Engineer: The site on ferredoxin-type protein NapF mixes nonpolar and acidic side chains, mostly in loops. How does a nanobody cover a surface where some groups shed water readily and others hold on to it?

The target sequence is: MQFLRGDFNGKETPLRPPWAIAESLFTEICTNCGECISHCPTHIIKSARANFPVIDFSSGECLFCEQCVDVCKPQALLKSRAETPWAIKASINETTCIAYQGVECRSCFDPCEARAIQMPPRLGGISVPVLNSNDCTGCGACFSLCPVQAITMKHLSAIQ

The starting nanobody is: EVQLVESGGGLVQPGGSLRLSCAASGFTFSSHGMSWVRQAPGKGLEWIGRIYRRGFIIYNPSLKSLVTISRDNSKNTLYLQMNSLRAEDTATYYCARQKYPWGLRDFDSYIWGQGTTVTVSS

Computed backbone of the complex, before any changes:
Amino acid sequence: MQFLRGDFNGKETPLRPPWAIAESLFTEICTNCGECISHCPTHIIKSARANFPVIDFSSGECLFCEQCVDVCKPQALLKSRAETPWAIKASINETTCIAYQGVECRSCFDPCEARAIQMPPRLGGISVPVLNSNDCTGCGACFSLCPVQAITMKHLSAIQ
Amino acid sequence: EVQLVESGGGLVQPGGSLRLSCAASGFTFSSHGMSWVRQAPGKGLEWIGRIYRRGFIIYNPSLKSLVTISRDNSKNTLYLQMNSLRAEDTATYYCARQKYPWGLRDFDSYIWGQGTTVTVSS
């Protein structure tokens, strides 16, 4: 089980469901029961290596509905009063984004409920999406809607 | 200034139906998820459900068979349809907007409406 963390250099931390305990403990406490997968209303929780759950935003967005936490009996997913759901953030690859290449596109702006993505006016040009990671909830609504896959979902993890 | 004003409460007989409305102003209604919460006399707050801006709805499982949440973005109005009402459904009903999309039962983070009272009595 220890080798299932597999990531001795820290470059590839799996995206765990919201409110996951620290990754080193998560793989020791999670019983691979699949309850979080079957209870996710948007079906973004998938079985991955060693049957541990991971988030796949290609299927949709996280609603932060807490269903996965509620069914996690071993408490590998554990909500505290003050804790945000996770450190996952979206980022926009400006070289891939067609708005930065002069094509009108609002695909990531329209679904952003947190208003973390803005489209400010630009003199002489097409508005481009500007993402403020501090406001981003990491819900992933923008990820699957990007027509050129310019959105990346990853941990904003200085502690990892 | 955010304002949420509920209406449609009143006296209804057991087995009856009632539709509550919540008129929203002071923010872009169509851009926010909205919740319904109730409080029976002498009891704590009970979360009913939330409708997300993209149309998903999550209900409290214990109330799912009794209620339907909907919204009309053109009228800035949130609705709660209640059917087959029982005496235990007597409560003050609140619409609310959460500050964050999470913490569905973290009521300290809510922006609350004024409430409308429903009394189920023969």

Analyst: All the structures and binding effects here are computed, and none is measured. Numbering is sequential along each chain and follows no antibody scheme.

Engineer: The binder's Ser31, in CDR1, only grazes the target's Glu113 and Arg115. What does serine 31 to arginine do?

Analyst: Predicted affinity is about unchanged, so the start remains the running best. Arginine merely brushes target Phe109, Asp110 and Glu113, probably too lightly to matter.

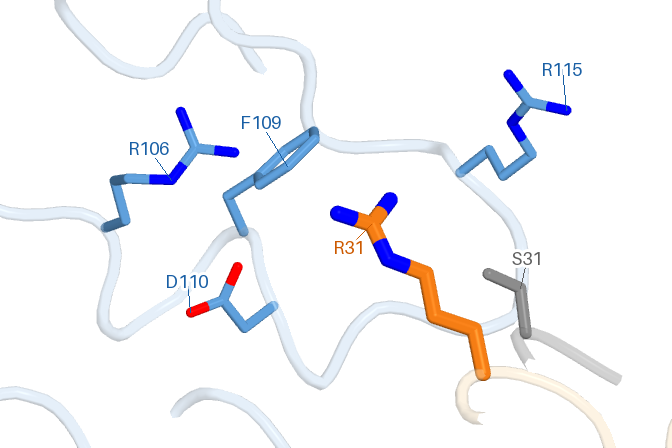
Serine 31 to arginine, with the old side chain gray, the new one orange, and target Arg106, Phe109, Asp110 and Arg115 blue. In every panel, a dashed line is a polar contact in that particular model; the discussion ignores those that don't recur across predictions.

Engineer: What about phenylalanine 56 to histidine with arginine 105 to lysine? The first, in CDR2, rests against target Thr42 and Leu63; the second, in CDR3, just reaches target Asp70.

Analyst: The variant is level by the score and is set aside. Histidine keeps both contacts, while lysine has no lasting partner, so little seems to be lost.

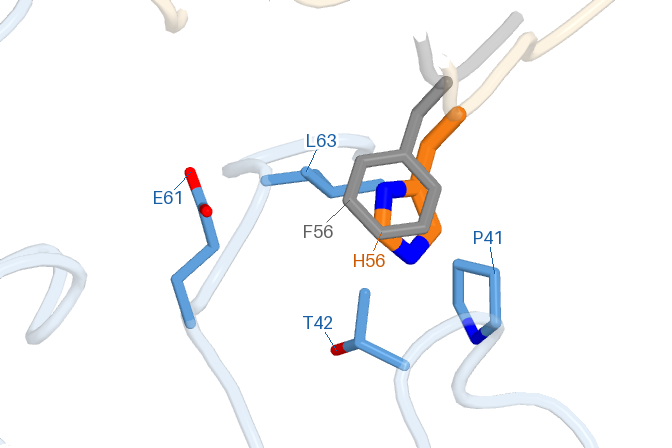
Phenylalanine 56 to histidine, beside target Pro41, Thr42, Glu61 and Leu63.

Engineer: And aspartate 108 to tryptophan, at a CDR3 position with no stable target contact?

Analyst: Binding is about as likely, by the model, and the running best stands. Tryptophan finds no partner either. Salt bridges appear from binder Arg105 to target Asp70 and binder Asp106 to target Lys79, without evident benefit.

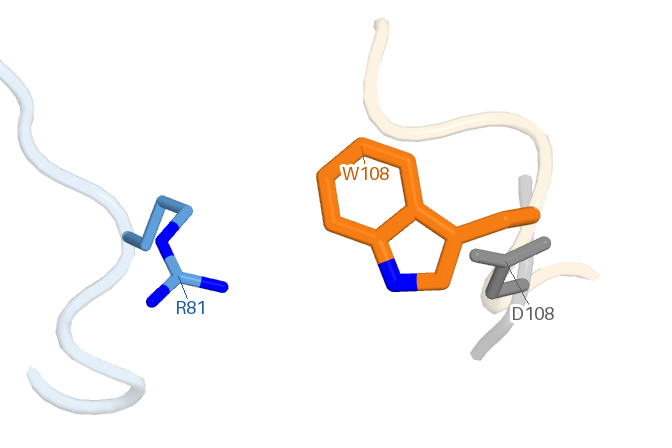
Aspartate 108 to tryptophan, with target Arg81.

Engineer: In CDR2, Ile58 touches target Pro41, Leu63 and Cys65. In CDR3, Trp102 lies against target Trp19, Phe64, Thr84, Pro85 and Thr137. How does isoleucine 58 to aspartate with tryptophan 102 to serine fare?

Analyst: It is far inferior by the score and is dropped. The model cannot place this nanobody reliably. Losing a broad ring and putting a charge beside nonpolar residues could both hurt, but their effects cannot be separated.

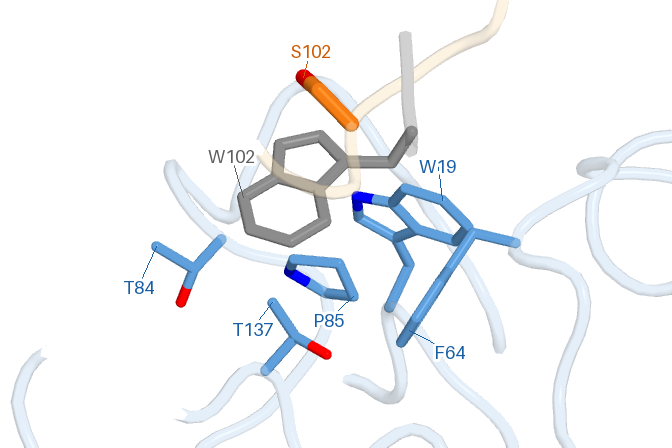
Tryptophan 102 to serine, among target Trp19, Phe64, Thr84, Pro85 and Thr137.

Engineer: Take phenylalanine 56 to isoleucine with lysine 99 to isoleucine. The ring meets target Thr42 and Leu63, and the CDR3 lysine has no persistent target contact.

Analyst: Predicted affinity increases, and both edits enter the running best. Ile56 touches only target Leu63, Ile99 has no partner, and binder Arg53 gains a salt bridge to target Glu61. That bridge also appears with serine 31 to arginine, without benefit, so the contacts leave the gain unexplained.

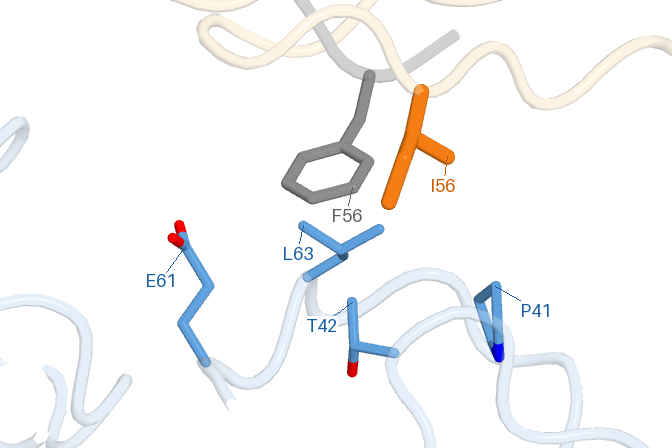
Phenylalanine 56 to isoleucine, near target Pro41, Thr42, Glu61 and Leu63.

Engineer: What of proline 101 to isoleucine with tryptophan 102 to tyrosine? The CDR3 proline shares target Phe64 and Thr137 with the tryptophan's wider patch.

Analyst: The score hardly moves, and neither edit is kept. Ile101 retains target Phe64, Tyr102 retains target Thr84 and Pro85, and binder Arg54 loses its bridge to target Glu61. A smaller aromatic with a nonpolar neighbour may cover enough of the patch.

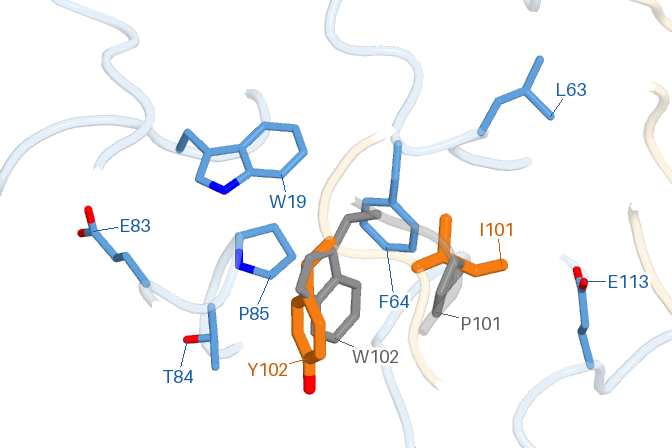
Tryptophan 102 to tyrosine and proline 101 to isoleucine, with target Trp19, Phe64, Thr84 and Pro85.

Engineer: In CDR2, Tyr52 leans on target Leu63. What follows from tyrosine 52 to phenylalanine?

Analyst: Predicted binding is much the same, so tyrosine stays. Phenylalanine meets target Leu63 and Cys65, and binder Arg53 adds a bridge to target Glu113. The hydroxyl appears dispensable.

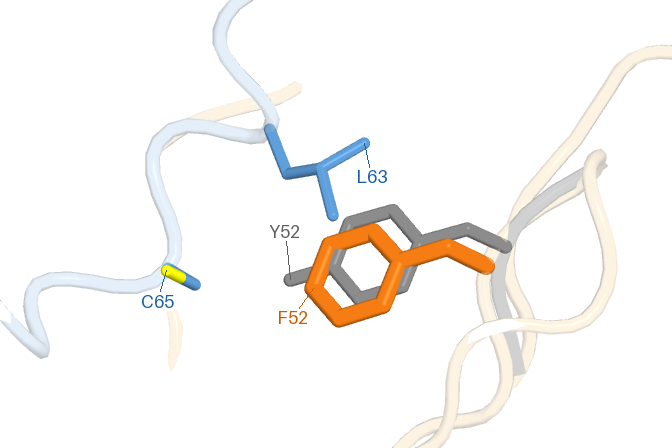
Tyrosine 52 to phenylalanine, beside target Leu63 and Cys65.

Engineer: And histidine 32 to tyrosine, where the CDR1 histidine sits against target Glu113?

Analyst: That roughly ties with the running best and is not carried forward. Tyrosine keeps the contact and hydrogen-bonds to target Arg115, which may only replace bonds to water.

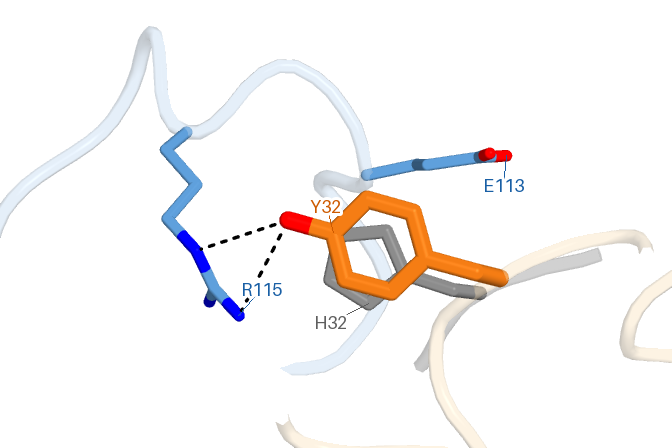
Histidine 32 to tyrosine, with target Glu113 and Arg115.

Engineer: Binder Ser31 now skims target Asp110 and Glu113. What does serine 31 to arginine do in this background?

Analyst: It makes no appreciable difference by the score, and serine stays. Arginine lies against target Phe109 but also near the positive target Arg115, so repulsion may offset the added contact.

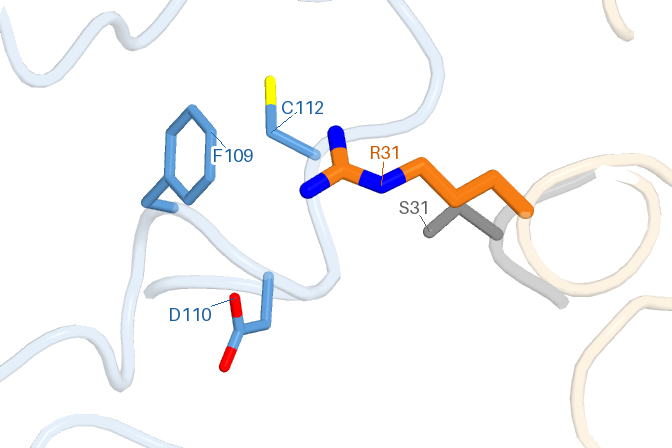
Serine 31 to arginine, near target Phe109, Asp110 and Cys112.

Engineer: In CDR2, Arg54 forms a salt bridge with target Glu61. What about arginine 54 to isoleucine?

Analyst: The edit is predicted to boost binding greatly and joins the running best. Ile54 settles against target Leu63, and binder Ile56 takes over target Pro41 from binder Ile58. Burying the leucine is probably worth more than the bridge, especially as binder Arg53 already pairs with that glutamate.

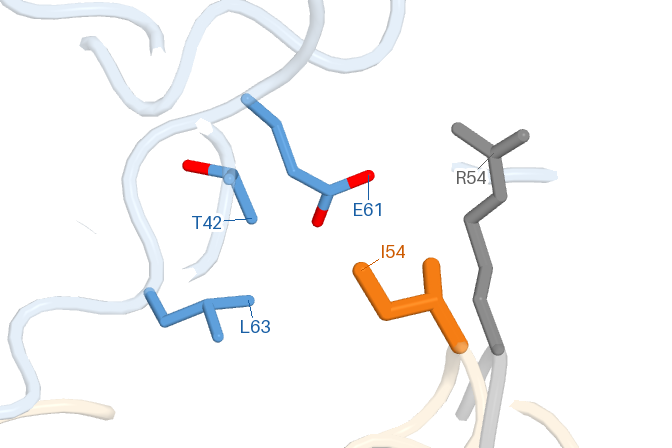
Arginine 54 to isoleucine, with target Thr42, Glu61 and Leu63.

Engineer: Consider isoleucine 56 to histidine with tryptophan 102 to glutamine. The isoleucine covers target Pro41 and Leu63, and the tryptophan still spans the patch around target Trp19 and Phe64.

Analyst: This variant is less likely to bind, by the model, and is discarded. His56 keeps both contacts, whereas Gln102 holds none. New contacts from binder Tyr100 and Pro101 to target Ala114 apparently fail to compensate. Losing tryptophan is the likelier cause, though it is not isolated.

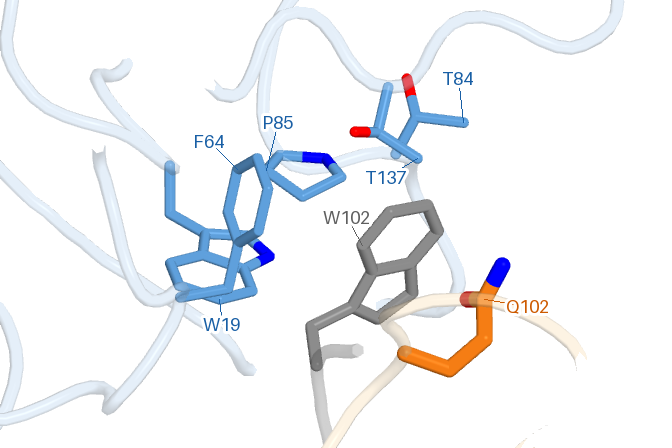
Tryptophan 102 to glutamine, among target Trp19, Phe64, Thr84, Pro85 and Thr137.

Engineer: Arg53, in CDR2, bridges to target Glu61 and rests on target Pro111. How does arginine 53 to valine compare?

Analyst: Predicted affinity decreases, so arginine stays. Valine loses both contacts, presumably being too short and lacking the charge. A new bridge from binder Arg105 to target Asp70 does not make up the difference.

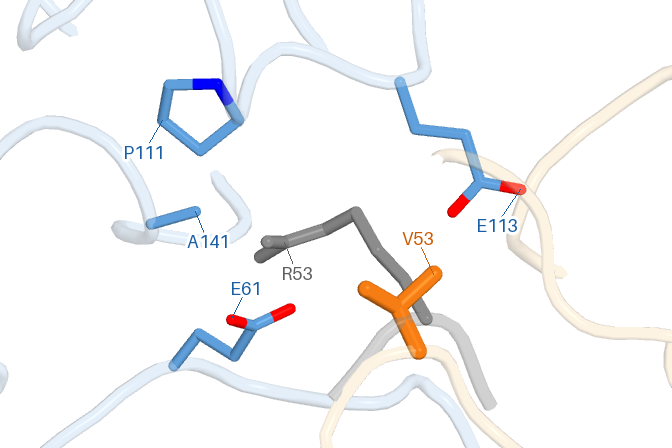
Arginine 53 to valine, with target Glu61, Pro111, Glu113 and Ala141.

Engineer: What about serine 31 to glycine with serine 109 to asparagine? The first lightly touches target Asp110 and Glu113; the second, in CDR3, has no regular target partner.

Analyst: The pair is superior by the score and becomes the running best. Gly31 only grazes target Glu113, and Asn109 stays unengaged. Glycine might relax the loop, but the contacts give no explanation, and neither edit can take the credit alone.

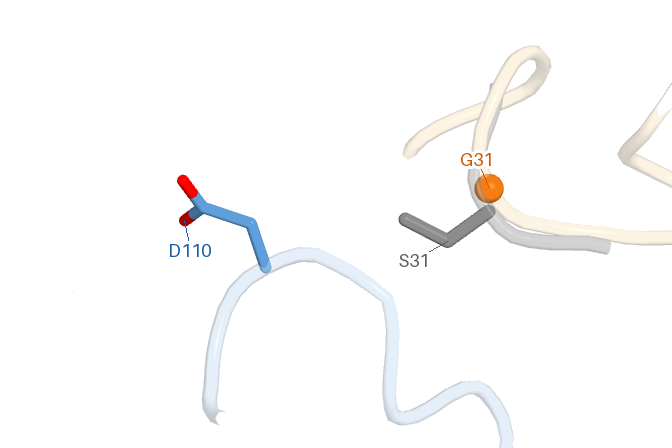
Serine 31 to glycine, beside target Asp110.

Engineer: With binder Ile54 against target Leu63, what does isoleucine 54 to tyrosine do?

Analyst: It is predicted to diminish binding sharply, and isoleucine is retained. Tyrosine lies on target Glu61 instead, while binder Tyr52 loses target Cys65 and binder Leu104 loses its packing against target Glu66. Like arginine, tyrosine may be too long or polar to fit against the leucine.

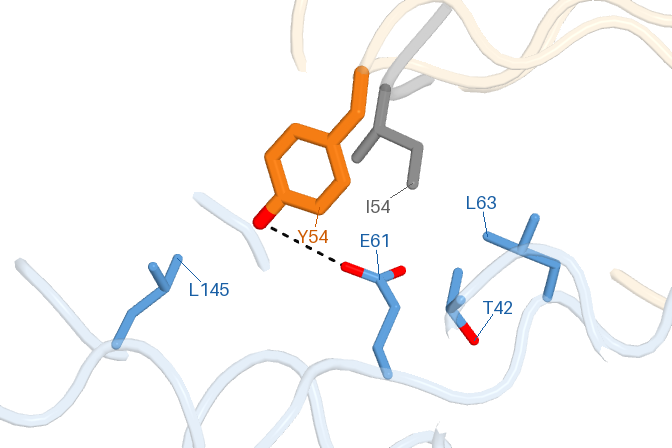
Isoleucine 54 to tyrosine, near target Thr42, Glu61, Leu63 and Leu145.

Engineer: In CDR3, Leu104 touches target Cys65 and Glu66, and its backbone hydrogen-bonds to that glutamate. And leucine 104 to arginine?

Analyst: Predicted affinity holds about steady, so leucine remains. Arginine keeps the backbone bond, bonds to the backbone of target Cys65, and bridges to target Glu66 and Asp70. The cost of stripping water from those charges may cancel their attraction.

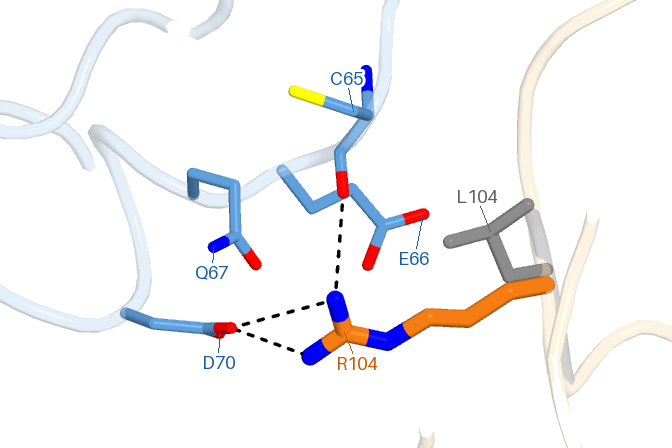
Leucine 104 to arginine, with target Cys65, Glu66, Gln67 and Asp70.

Engineer: What if histidine 32 to tyrosine and tyrosine 52 to phenylalanine come together? The histidine meets target Glu113, and the tyrosine meets target Leu63 and Cys65.

Analyst: The variant is comparable by the score, and the running best is unchanged. Both new rings keep the same partners, suggesting that these swaps are tolerated together as they are singly.

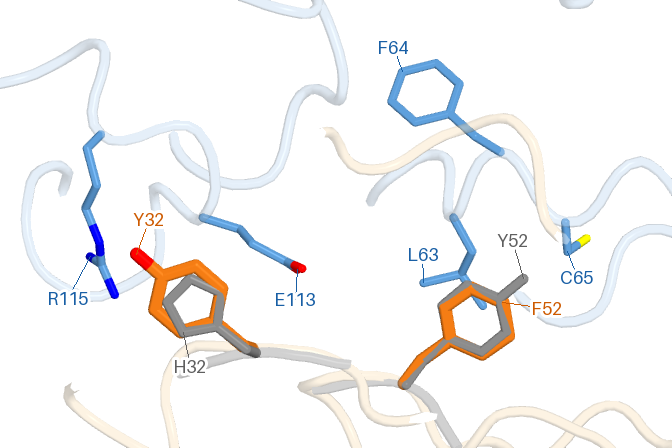
Tyrosine 52 to phenylalanine and histidine 32 to tyrosine, with target Leu63, Cys65, Glu113 and Arg115.

Engineer: Arg50, in CDR2, has a salt bridge to target Glu113. What happens with arginine 50 to lysine?

Analyst: The nanobody is more likely to bind, by the model, and the edit is kept. Lys50 has no lasting target contact, so the contacts do not account for the gain. A slimmer side chain might ease crowding.

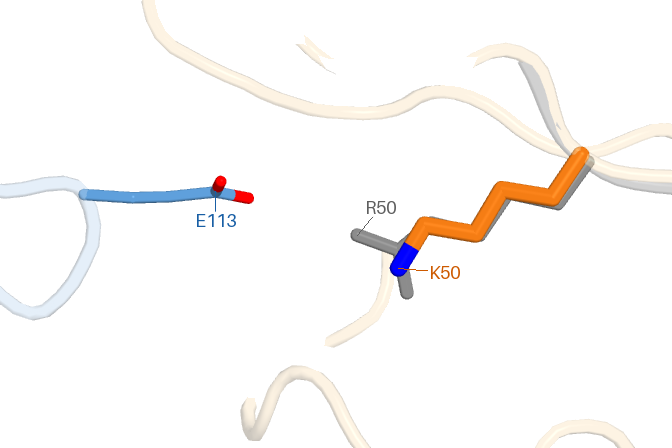
Arginine 50 to lysine, with target Glu113.

Engineer: Which design is best overall?

Analyst: The one carrying Gly31, Lys50, Ile54, Ile56, Ile99 and Asn109. It is far superior to the start by the score, and its interface is predicted with confidence.

Its sequence is: EVQLVESGGGLVQPGGSLRLSCAASGFTFSGHGMSWVRQAPGKGLEWIGKIYRIGIIIYNPSLKSLVTISRDNSKNTLYLQMNSLRAEDTATYYCARQIYPWGLRDFDNYIWGQGTTVTVSS

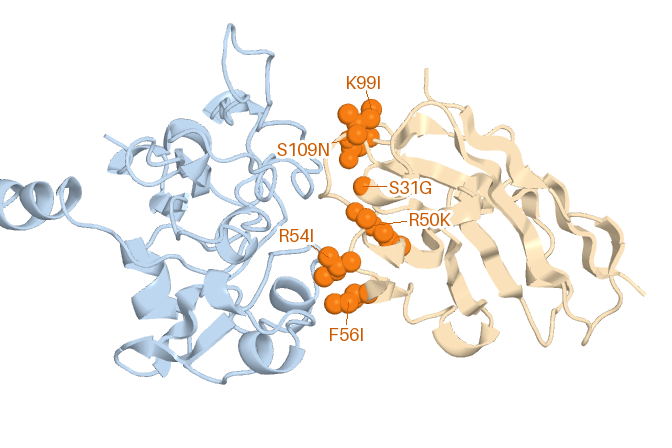
The final complex, with the target pale blue, the binder pale orange, and side chains that differ from the start as orange spheres.

Engineer: So what does this target want from a binder?

Analyst: The predictions favor nonpolar cover from CDR2 over target Leu63: above all a compact, branched side chain at 54, with a ring at 52 and isoleucine at the more tolerant 56. Beside these, they favor a long positive side chain at 53, reaching target Glu61 and Pro111.

In CDR3, they favor an aromatic at 102, with Pro101 and Trp102 covering the patch around target Phe64 and Thr137. The backbones of binder Gly33 and Leu104 supply hydrogen bonds to target Glu113 and Glu66, respectively.

On the binder, they disfavor arginine or tyrosine at 54 and valine at 53. Paired edits also caution against serine or glutamine at 102 and aspartate at 58. Extra salt bridges are no dependable route to higher predicted affinity, and those from binder positions 50 and 54 are absent from the best design.